# Nanobody edits against the Fe-S cluster assembly protein HesB

The target is the Fe-S cluster assembly protein HesB from Paenibacillus.

Target sequence: MKLEVTERAVACLQGEWGFEPGEFIRVYARYAGGGAEPYVLGIQKERPRGDGRQESTVAGGMTFFIEEGDMWFVQDKKVTIDATGPDIQFVLE

Starting nanobody, numbered sequentially rather than by an antibody scheme: QVQLVESGGGSVQAGGSLRLSCAASGYTDSIGAIAWFRQAPGKGDERVAVIITRTGSTNYADSVKGRFTISQDNAKNTVYLQMNSLKPEDTALYYCASGSSTIIDPEYDNWGQGTQVTVSS

Modelled complex:
């Protein structure tokens, strides 16, 4: 599993949402209900819990991470965090 | 829970103006963004404007840019949509939706019931 963050996502988070370098951002699976895909990815400001397995990357001075408890949803895929305007988007491949 | 109630809809002649209100109640500290959507008969939903409540940053659909203005009054937990130079094509059910301040994802969590705007020729 790889975690990548585009320049568009950094610009969105810092410019539209006011995030700053030095912040930690958790990528997590959440229940969305309905359809063929009941779970989706989300992000939130959150410090890592510490000792568990995680995958992380730094973009715009911000640390994006996914903890072992959320990796079931993404398995071995690459997760790319992207954006259009104020909207964050996830690409799994 | 967050509840959203729209008001200010009505009928107006083309070229006229209306101001919509979206009043938020409940756990309003959890709100990170409020958007206005519209649904015209036989068409899909369109997000016409969004405001990021912490920063005041705004974004507009091309169809309304220059005519509509979204703004907020945080003391009243209310977001406004000022609609100027209205056209018959702006006729729709207008409703607001909110997204979380601590969760940034592609979906809005709470939706209002809507207020009707009708623009006649």
């Amino acid at each position: 599993m790889k975690l990548e963050v585009t320049e568009r996502a950094v610009a969105c988070l810092q410019g539209e949402w006011g995030f700053e370098p030095g912040e930690f951002i958790r990528v997590y699976a959440r229940y969305a209900g309905g359809g063929a895909e009941p779970y989706v990815l989300g992000i939130q400001k959150e410090r890592p819990r510490g000792d568990g397995r995680q995958e992380s990357t730094v973009a715009g001075g911000m640390t994006f991470f996914i903890e072992e408890g959320d990796m079931w949803f993404v398995q071995d895929k690459k997760v790319t965090i992207d954006a259009t305007g104020p909207d964050i988007q996830f690409v799994l491949e | 829970q967050v509840q959203l109630v729209e008001s200010g809809g009505g009928s107006v002649q083309a070229g006229g103006s209306l101001r919509l209100s979206c009043a938020a109640s409940g756990y309003t500290d959890s709100i990170g963004a409020i958007a206005w959507f519209r649904q015209a008969p036989g068409k899909g939903d369109e997000r016409v404007a969004v405001i990021i409540t912490r920063t005041g940053s705004t974004n507009y659909a091309d169809s309304v840019k220059g005519r509509f203005t979204i703004s907020q009054d945080n003391a009243k937990n209310t977001v406004y949509l000022q609609m100027n130079s209205l056209k018959p094509e702006d006729t729709a059910l207008y409703y607001c939706a909110s997204g979380s301040s601590t969760i940034i994802d592609p979906e809005y969590d709470n939706w209002g019931q809507g207020t009707q705007v009708t623009v006649s020729s």

All structures here are computer models, and the binding effects are predicted from them, not measured.

## I52->F + R54->K

In terms of predicted binding, I52->F + R54->K is an improvement over the starting design. In CDR2, F52 keeps the isoleucine's contacts with target E16 and W17 and also reaches target P86. K54 gives up the arginine's hydrogen bonds to the target backbone at W17 and G18, and remains near the like charge of target K45.

Elsewhere, binder A33 gains contact with target W17 as binder T55 loses it, and binder T102 settles against target K45 with a backbone hydrogen bond. The broader aromatic surface plausibly helps, although neither edit is tested alone. This mutant becomes the baseline.

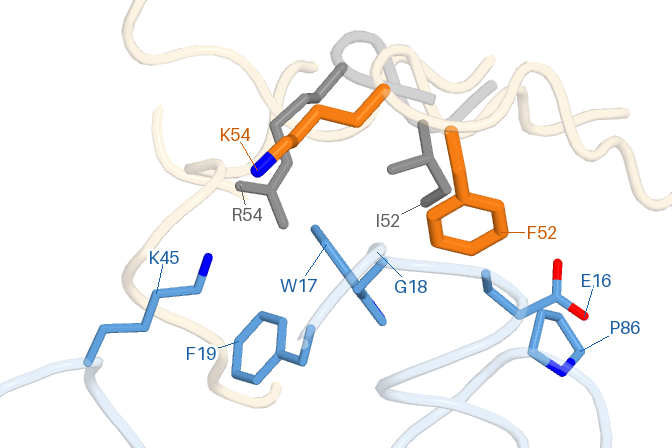
I52->F + R54->K near target E16, W17, G18, K45 and P86, with old side chains in gray, new ones in orange and target residues in blue. In every panel, a dashed line is a polar contact in that particular model; the discussion ignores those that don't recur across predictions.

## G32->M + E107->S

The G32->M + E107->S mutant is built from the baseline. Toward the target, it is predicted to be much the weaker binder. M32 in CDR1 lies against target W17 and F19, where glycine only grazed W17. In CDR3, S107 reduces a salt bridge with target R30 to a hydrogen bond.

Binder T102 also leaves target K45 for Y28, and binder I103 moves from target Y28 to R30. This suggests that CDR3 is displaced at a cost the new methionine contacts cannot repay. The baseline stands.

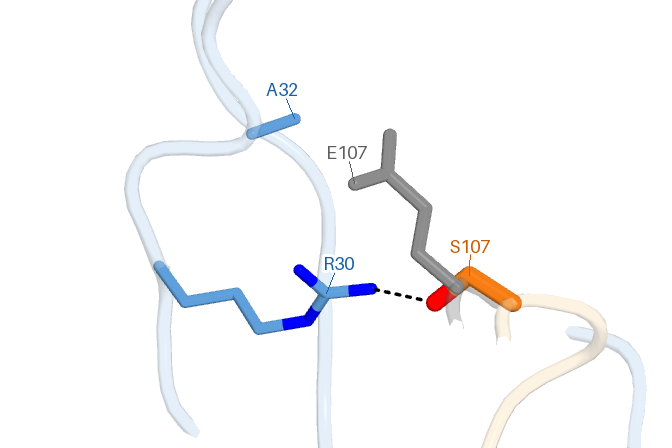
E107->S beside target R30 and A32.

## F52->R + I104->Y

F52->R + I104->Y, when placed in the baseline, shifts predicted binding very unfavorably. The mutant cannot be placed reliably on the target, so its contacts are unknown. In the baseline, I104 of CDR3 nestles among target W17, F19, I43 and I88 and forms a backbone hydrogen bond with I43. Tyrosine may be too large for that hydrophobic site, and arginine may be a poor substitute for the ring at 52. Both edits are dropped.

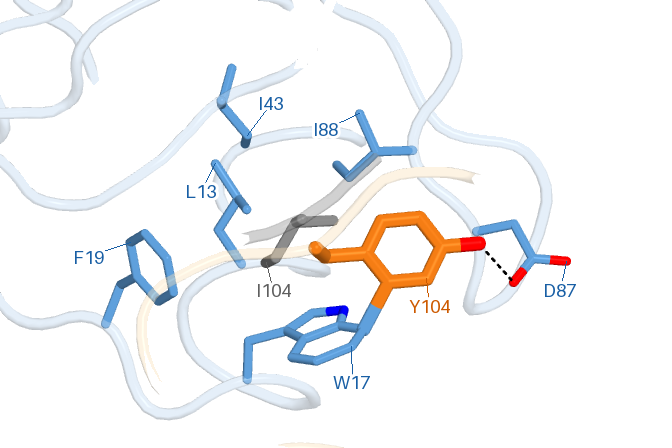
I104->Y among target L13, W17, F19, I43, D87 and I88.

## T102->N + P106->I

In terms of modelled binding, T102->N + P106->I is a step backward from the baseline. N102 keeps the backbone hydrogen bond to target K45 but loses the threonine's packing there. Proline at 106 rested on target V40, whereas isoleucine finds no lasting partner. Binder I103 and D105 both lose contact with target Y28, so the proline may help hold CDR3 in shape. Neither edit is kept.

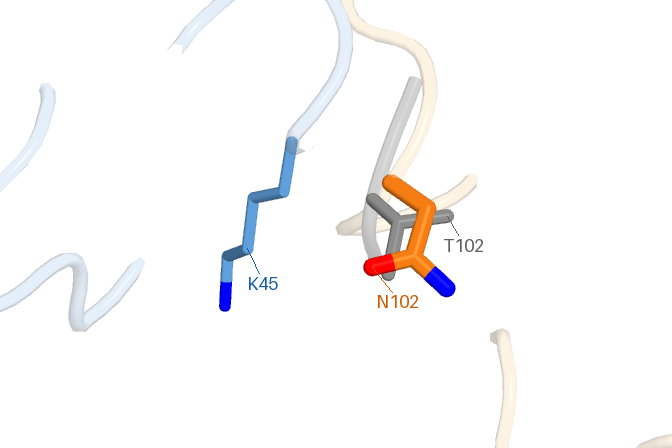
T102->N next to target K45.

## G99->R + T102->D

The G99->R + T102->D mutant, made from the baseline, is predicted to be the stronger binder. Glycine at 99 in CDR3 had no stable contact, while arginine lies against target W17, a ring well suited to its long, positively charged side chain. D102 preserves both the backbone hydrogen bond and the packing with target K45, and brings a complementary charge. Either edit could be responsible, and both enter the baseline.

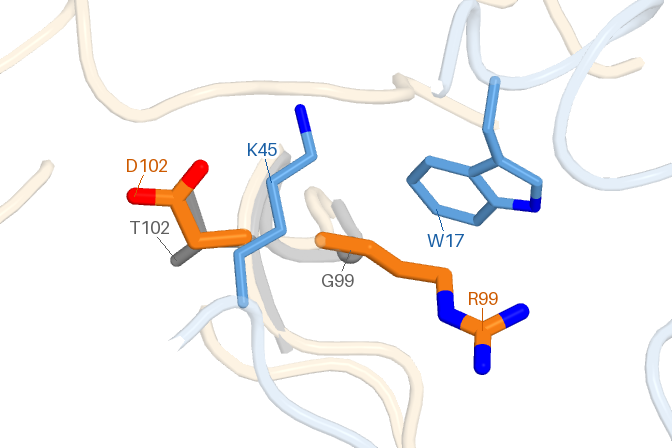
G99->R + T102->D with target W17 and K45.

## K54->P + S57->A

Placed in the baseline, K54->P + S57->A shifts computed binding sharply for the worse. In the current baseline model, K54 hydrogen-bonds to the backbone of target G18. Proline loses that bond and only brushes target W17. A57 still touches target E16 but lacks the hydroxyl that bonded to it. Losing these polar anchors in CDR2 probably outweighs any relief from removing a positive charge near target K45. The baseline is unchanged.

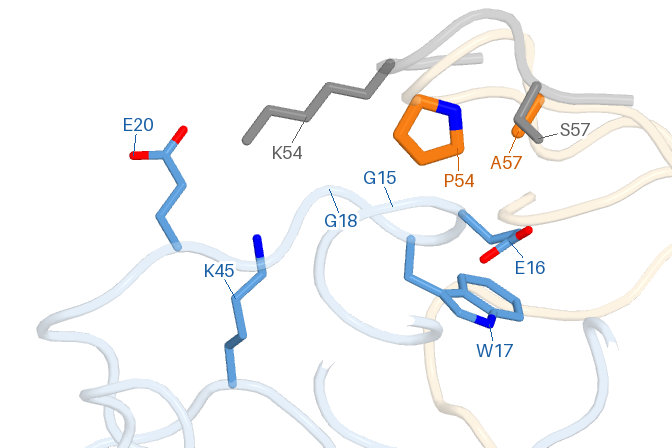
K54->P + S57->A near target G15, E16, W17, G18, E20 and K45.

## S57->D + N59->D

For predicted binding, S57->D + N59->D is a large step backward. D57 replaces the serine's hydrogen bond and packing at target E16 with a nearby like charge. D59, also in CDR2, touches target P86 as the asparagine did. In CDR3, binder D102 and P106 lose their packing against target K45 and V40, respectively. Repulsion from E16 is the likeliest cause, and the mutant is set aside.

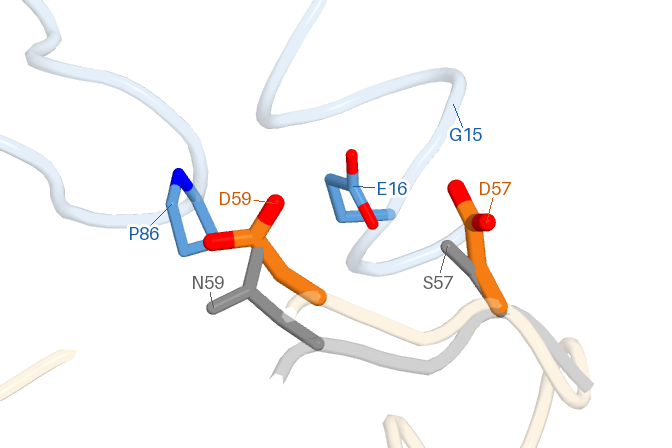
S57->D + N59->D with target G15, E16 and P86.

## S101->Y + D105->A

Built from the baseline, the S101->Y + D105->A mutant is expected to be the weaker binder. In CDR3, Y101 presses against target W17, F19 and K45, which serine only skimmed, and hydrogen-bonds to K45. A105 touches target R30 but forfeits the aspartate's salt bridge to it and hydrogen bond to target Y28.

Binder R99 gains a salt bridge with target D87, yet binder D102 loses its hold on K45 and binder A33 leaves W17. The new contacts seem to be worth less than those surrendered, and the baseline stays.

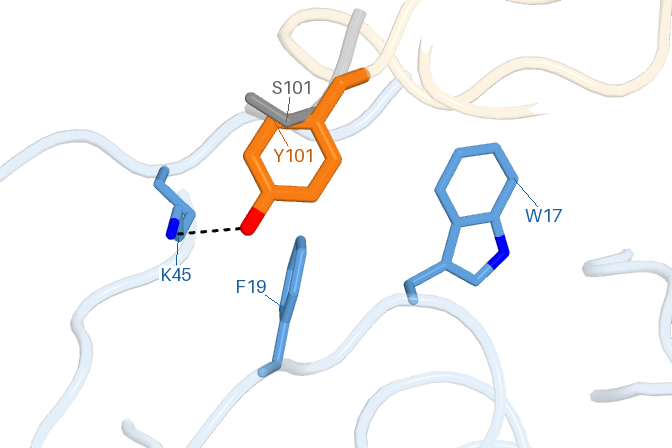
S101->Y beside target W17, F19 and K45.

## S100->D + D105->E

S100->D + D105->E, introduced into the baseline, shifts predicted binding favorably. Position 100 in CDR3 makes only glancing contact with target W17 before and after. E105 retains the hydrogen bond to target Y28 and the salt bridge with R30, and its longer side chain now also lies against Y28, R30 and V40.

Binder E107 loses its own salt bridge with R30, and binder A33 its packing against W17. The closer fit of E105 is the most visible explanation for the gain, although D100 may contribute. Both edits join the baseline.

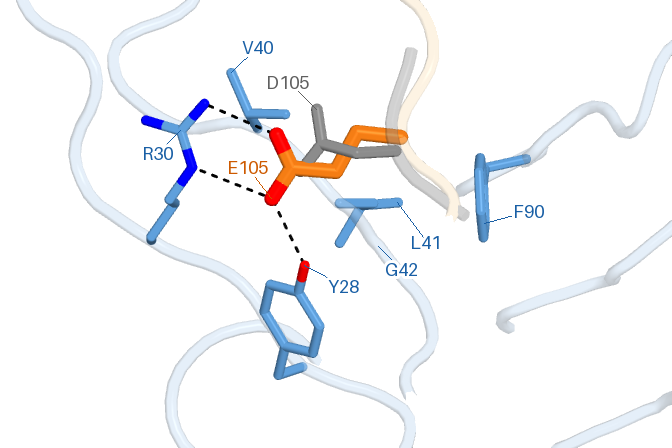
D105->E among target Y28, R30, V40, L41, G42 and F90.

## F52->Y + D102->I

In terms of computed binding, F52->Y + D102->I falls far behind the baseline. Y52 keeps the ring's contacts and adds a hydrogen bond to the backbone of target P86. I102 retains the backbone bond and packing at target K45, but not the salt bridge that D102 forms in the current baseline.

Binder A33 regains target W17, while binder E105 slips off target V40. A nonpolar side chain may be a poor neighbor for the lysine, and the added hydroxyl may carry its own cost. Neither edit is retained.

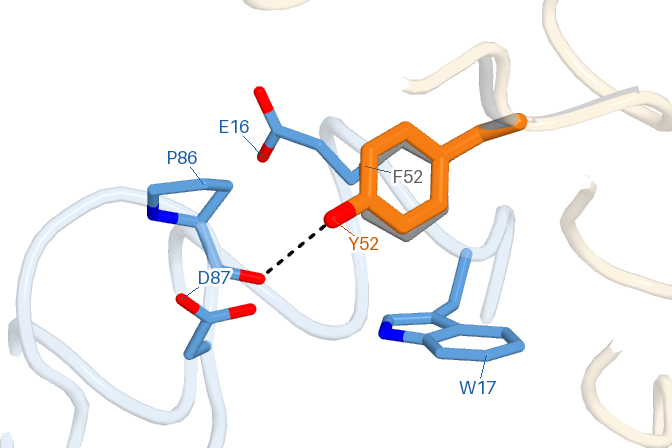
F52->Y with target E16, W17, P86 and D87.

## N59->Y + S101->L

The N59->Y + S101->L mutant derives from the baseline and is predicted to be neither stronger nor weaker. Y59 rests on target P86 as the asparagine did. L101 only grazes target W17 and F19 and loses the serine's faint contact with K45. The larger side chains find no new partners, which fits the neutral result. The baseline remains.

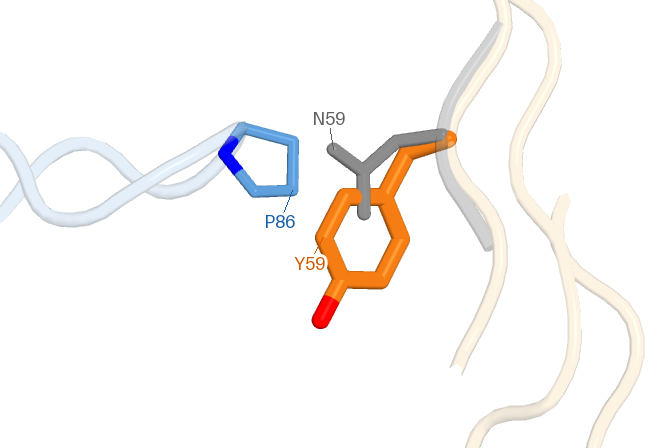
N59->Y beside target P86.

## I103->T + I104->L

When placed in the baseline, I103->T + I104->L shifts modelled binding very unfavorably. T103 in CDR3 still meets target Q44. L104 keeps its contacts with target W17 and I43, including the backbone bond, but exchanges I88 for F19. Binder E105 loses target V40 as binder A33 gains W17.

These modest changes do not fully explain so large a drop. The hydrophobic site may be sensitive to side-chain branching, or threonine may cover too little surface. Both edits are discarded.

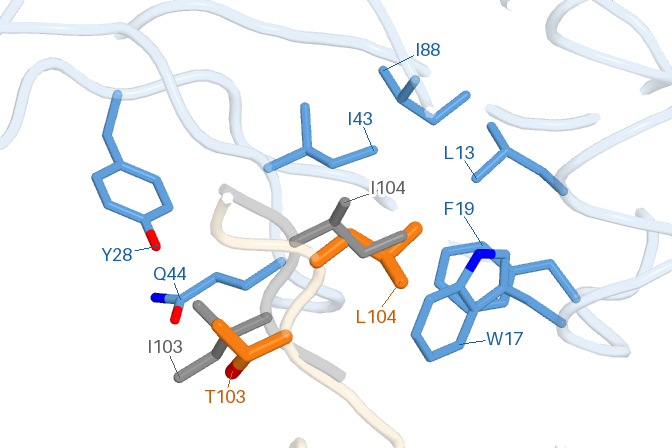
I103->T + I104->L among target L13, W17, F19, Y28, I43, Q44 and I88.

## D100->S + D102->V

In predicted binding, D100->S + D102->V is a major step backward from the baseline. S100 remains marginal to target W17, while binder A33 gains contact with it. V102 keeps only the backbone hydrogen bond to target K45, losing both packing and salt bridge. Together with the isoleucine mutant, this suggests that a purely nonpolar side chain suits 102 poorly, although the lost charge at 100 may also matter. The baseline holds.

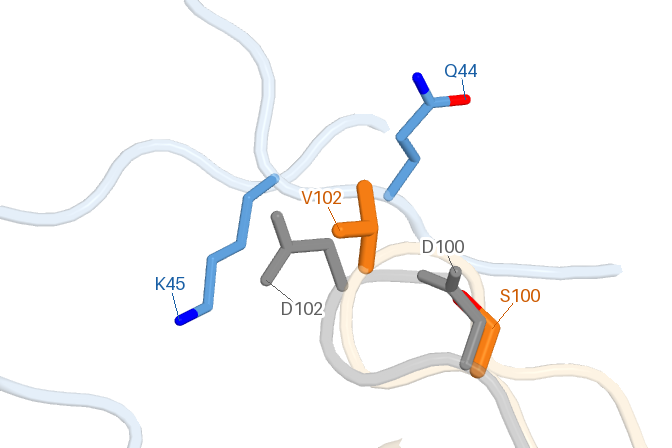
D100->S + D102->V near target Q44 and K45.

## F52->Y + I103->F

The F52->Y + I103->F mutant, built on the baseline, is computed to be the weaker binder. Y52 again adds a hydrogen bond to the backbone of target P86, and F103 reaches target Y28 as well as Q44. These added contacts do not explain the loss. Both mutants containing Y52 fare worse, which casts suspicion on the hydroxyl without isolating it. The edits are not kept.

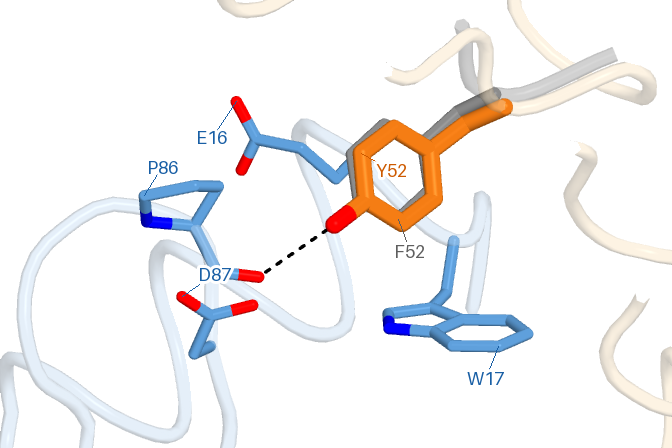
F52->Y near target E16, W17, P86 and D87.

## D102->T + I103->R

D102->T + I103->R, placed in the baseline, leaves predicted binding about where it was. T102 loses the salt bridge to target K45 but keeps the packing and backbone bond. R103 touches target Y28 in addition to Q44. Either the salt bridge is dispensable when a small polar residue remains, or the arginine compensates for it. The baseline is retained.

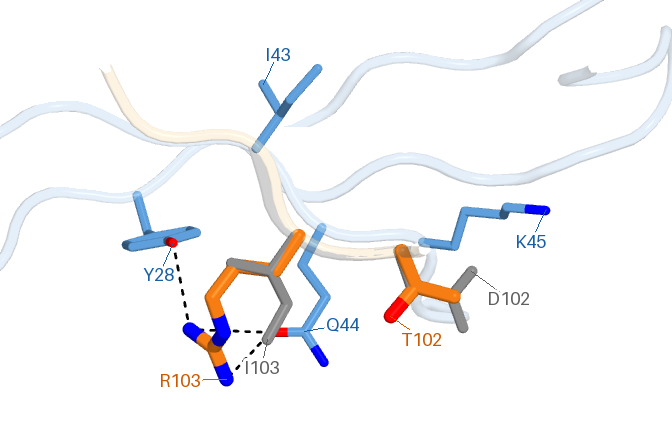
D102->T + I103->R with target Y28, I43, Q44 and K45.

## A33->L + S101->W

In terms of expected binding, A33->L + S101->W is a step down from the baseline. L33 in CDR1 firms up the alanine's light contact with target W17. W101 leans on target K45 but no longer reaches W17 or F19, and binder D102 loses its salt bridge to K45. As with tyrosine, a large ring at 101 appears to disturb the neighboring contact with the lysine. Neither edit is adopted.

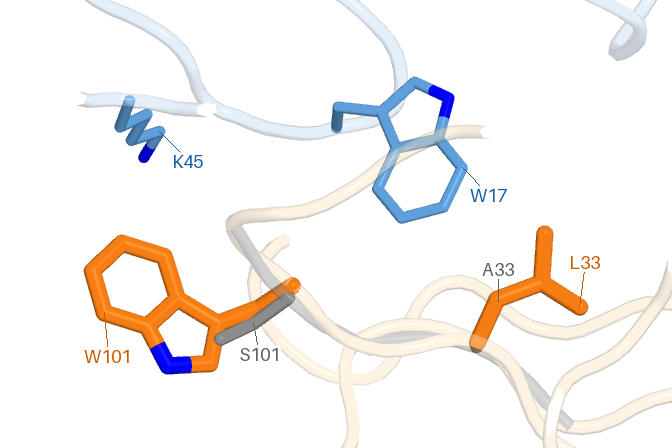
A33->L + S101->W beside target W17 and K45.

## S57->R + P106->W

Made from the baseline, the S57->R + P106->W mutant is predicted to be the weaker binder. R57 turns the serine's hydrogen bond with target E16 into a salt bridge. W106 touches target V40 but loses F90, which proline also contacts in this baseline. Binder E105 leaves V40, and binder A33 gains target W17. The poorer fit around 106 may outweigh the new charge pair, and the baseline stands.

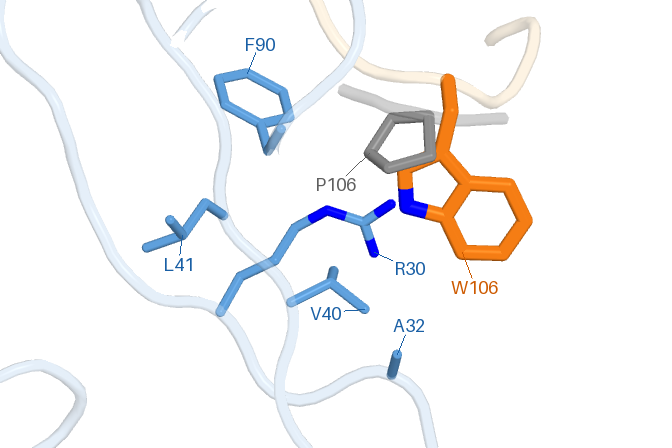
P106->W among target R30, A32, V40, L41 and F90.

## The final design

The best design carries I52->F + R54->K + G99->R + S100->D + T102->D + D105->E. It is predicted to bind far better than the starting nanobody, and its interface is modelled with confidence.

Final sequence: QVQLVESGGGSVQAGGSLRLSCAASGYTDSIGAIAWFRQAPGKGDERVAVIFTKTGSTNYADSVKGRFTISQDNAKNTVYLQMNSLKPEDTALYYCASRDSDIIEPEYDNWGQGTQVTVSS

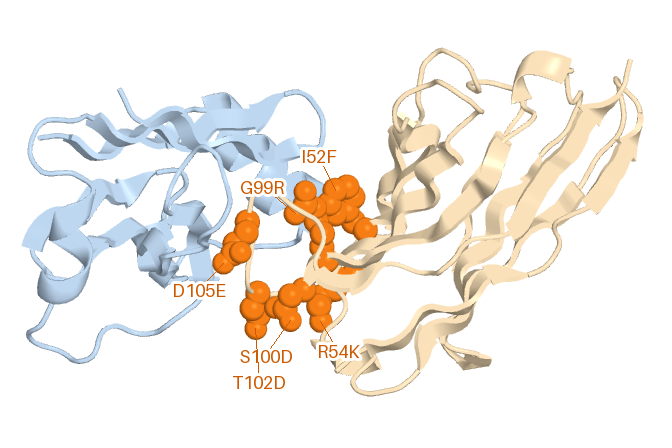
The final complex, with the target in pale blue, the binder in pale orange and side chains that differ from the start as orange spheres.

## What the predictions favor against HesB

Because the edits come in pairs, preferences at single positions are inferences. The predictions favor a CDR3 centered on isoleucine at 104, set among target W17, I43 and I88 and backbone-bonded to I43. Around it, they favor arginine at 99 against target W17, aspartate or possibly threonine at 102 beside target K45, glutamate at 105 against target Y28, R30 and V40, and proline at 106 over target V40 and F90. Binder I103 covers target Q44, and arginine appears tolerable in its place.

In CDR2, the models favor phenylalanine at 52 across target E16, W17 and P86, with binder T55 and S57 hydrogen-bonding to E16. Binder N59 rests on P86, and framework R47 pairs with target D87.

The predictions discourage a negative charge at 57, purely nonpolar residues at 102, large aromatic rings at 101, and replacement of binder F52, I104 or P106. Added contacts often accompany weaker predicted binding, especially when they cost an existing hold on target K45, Y28 or V40.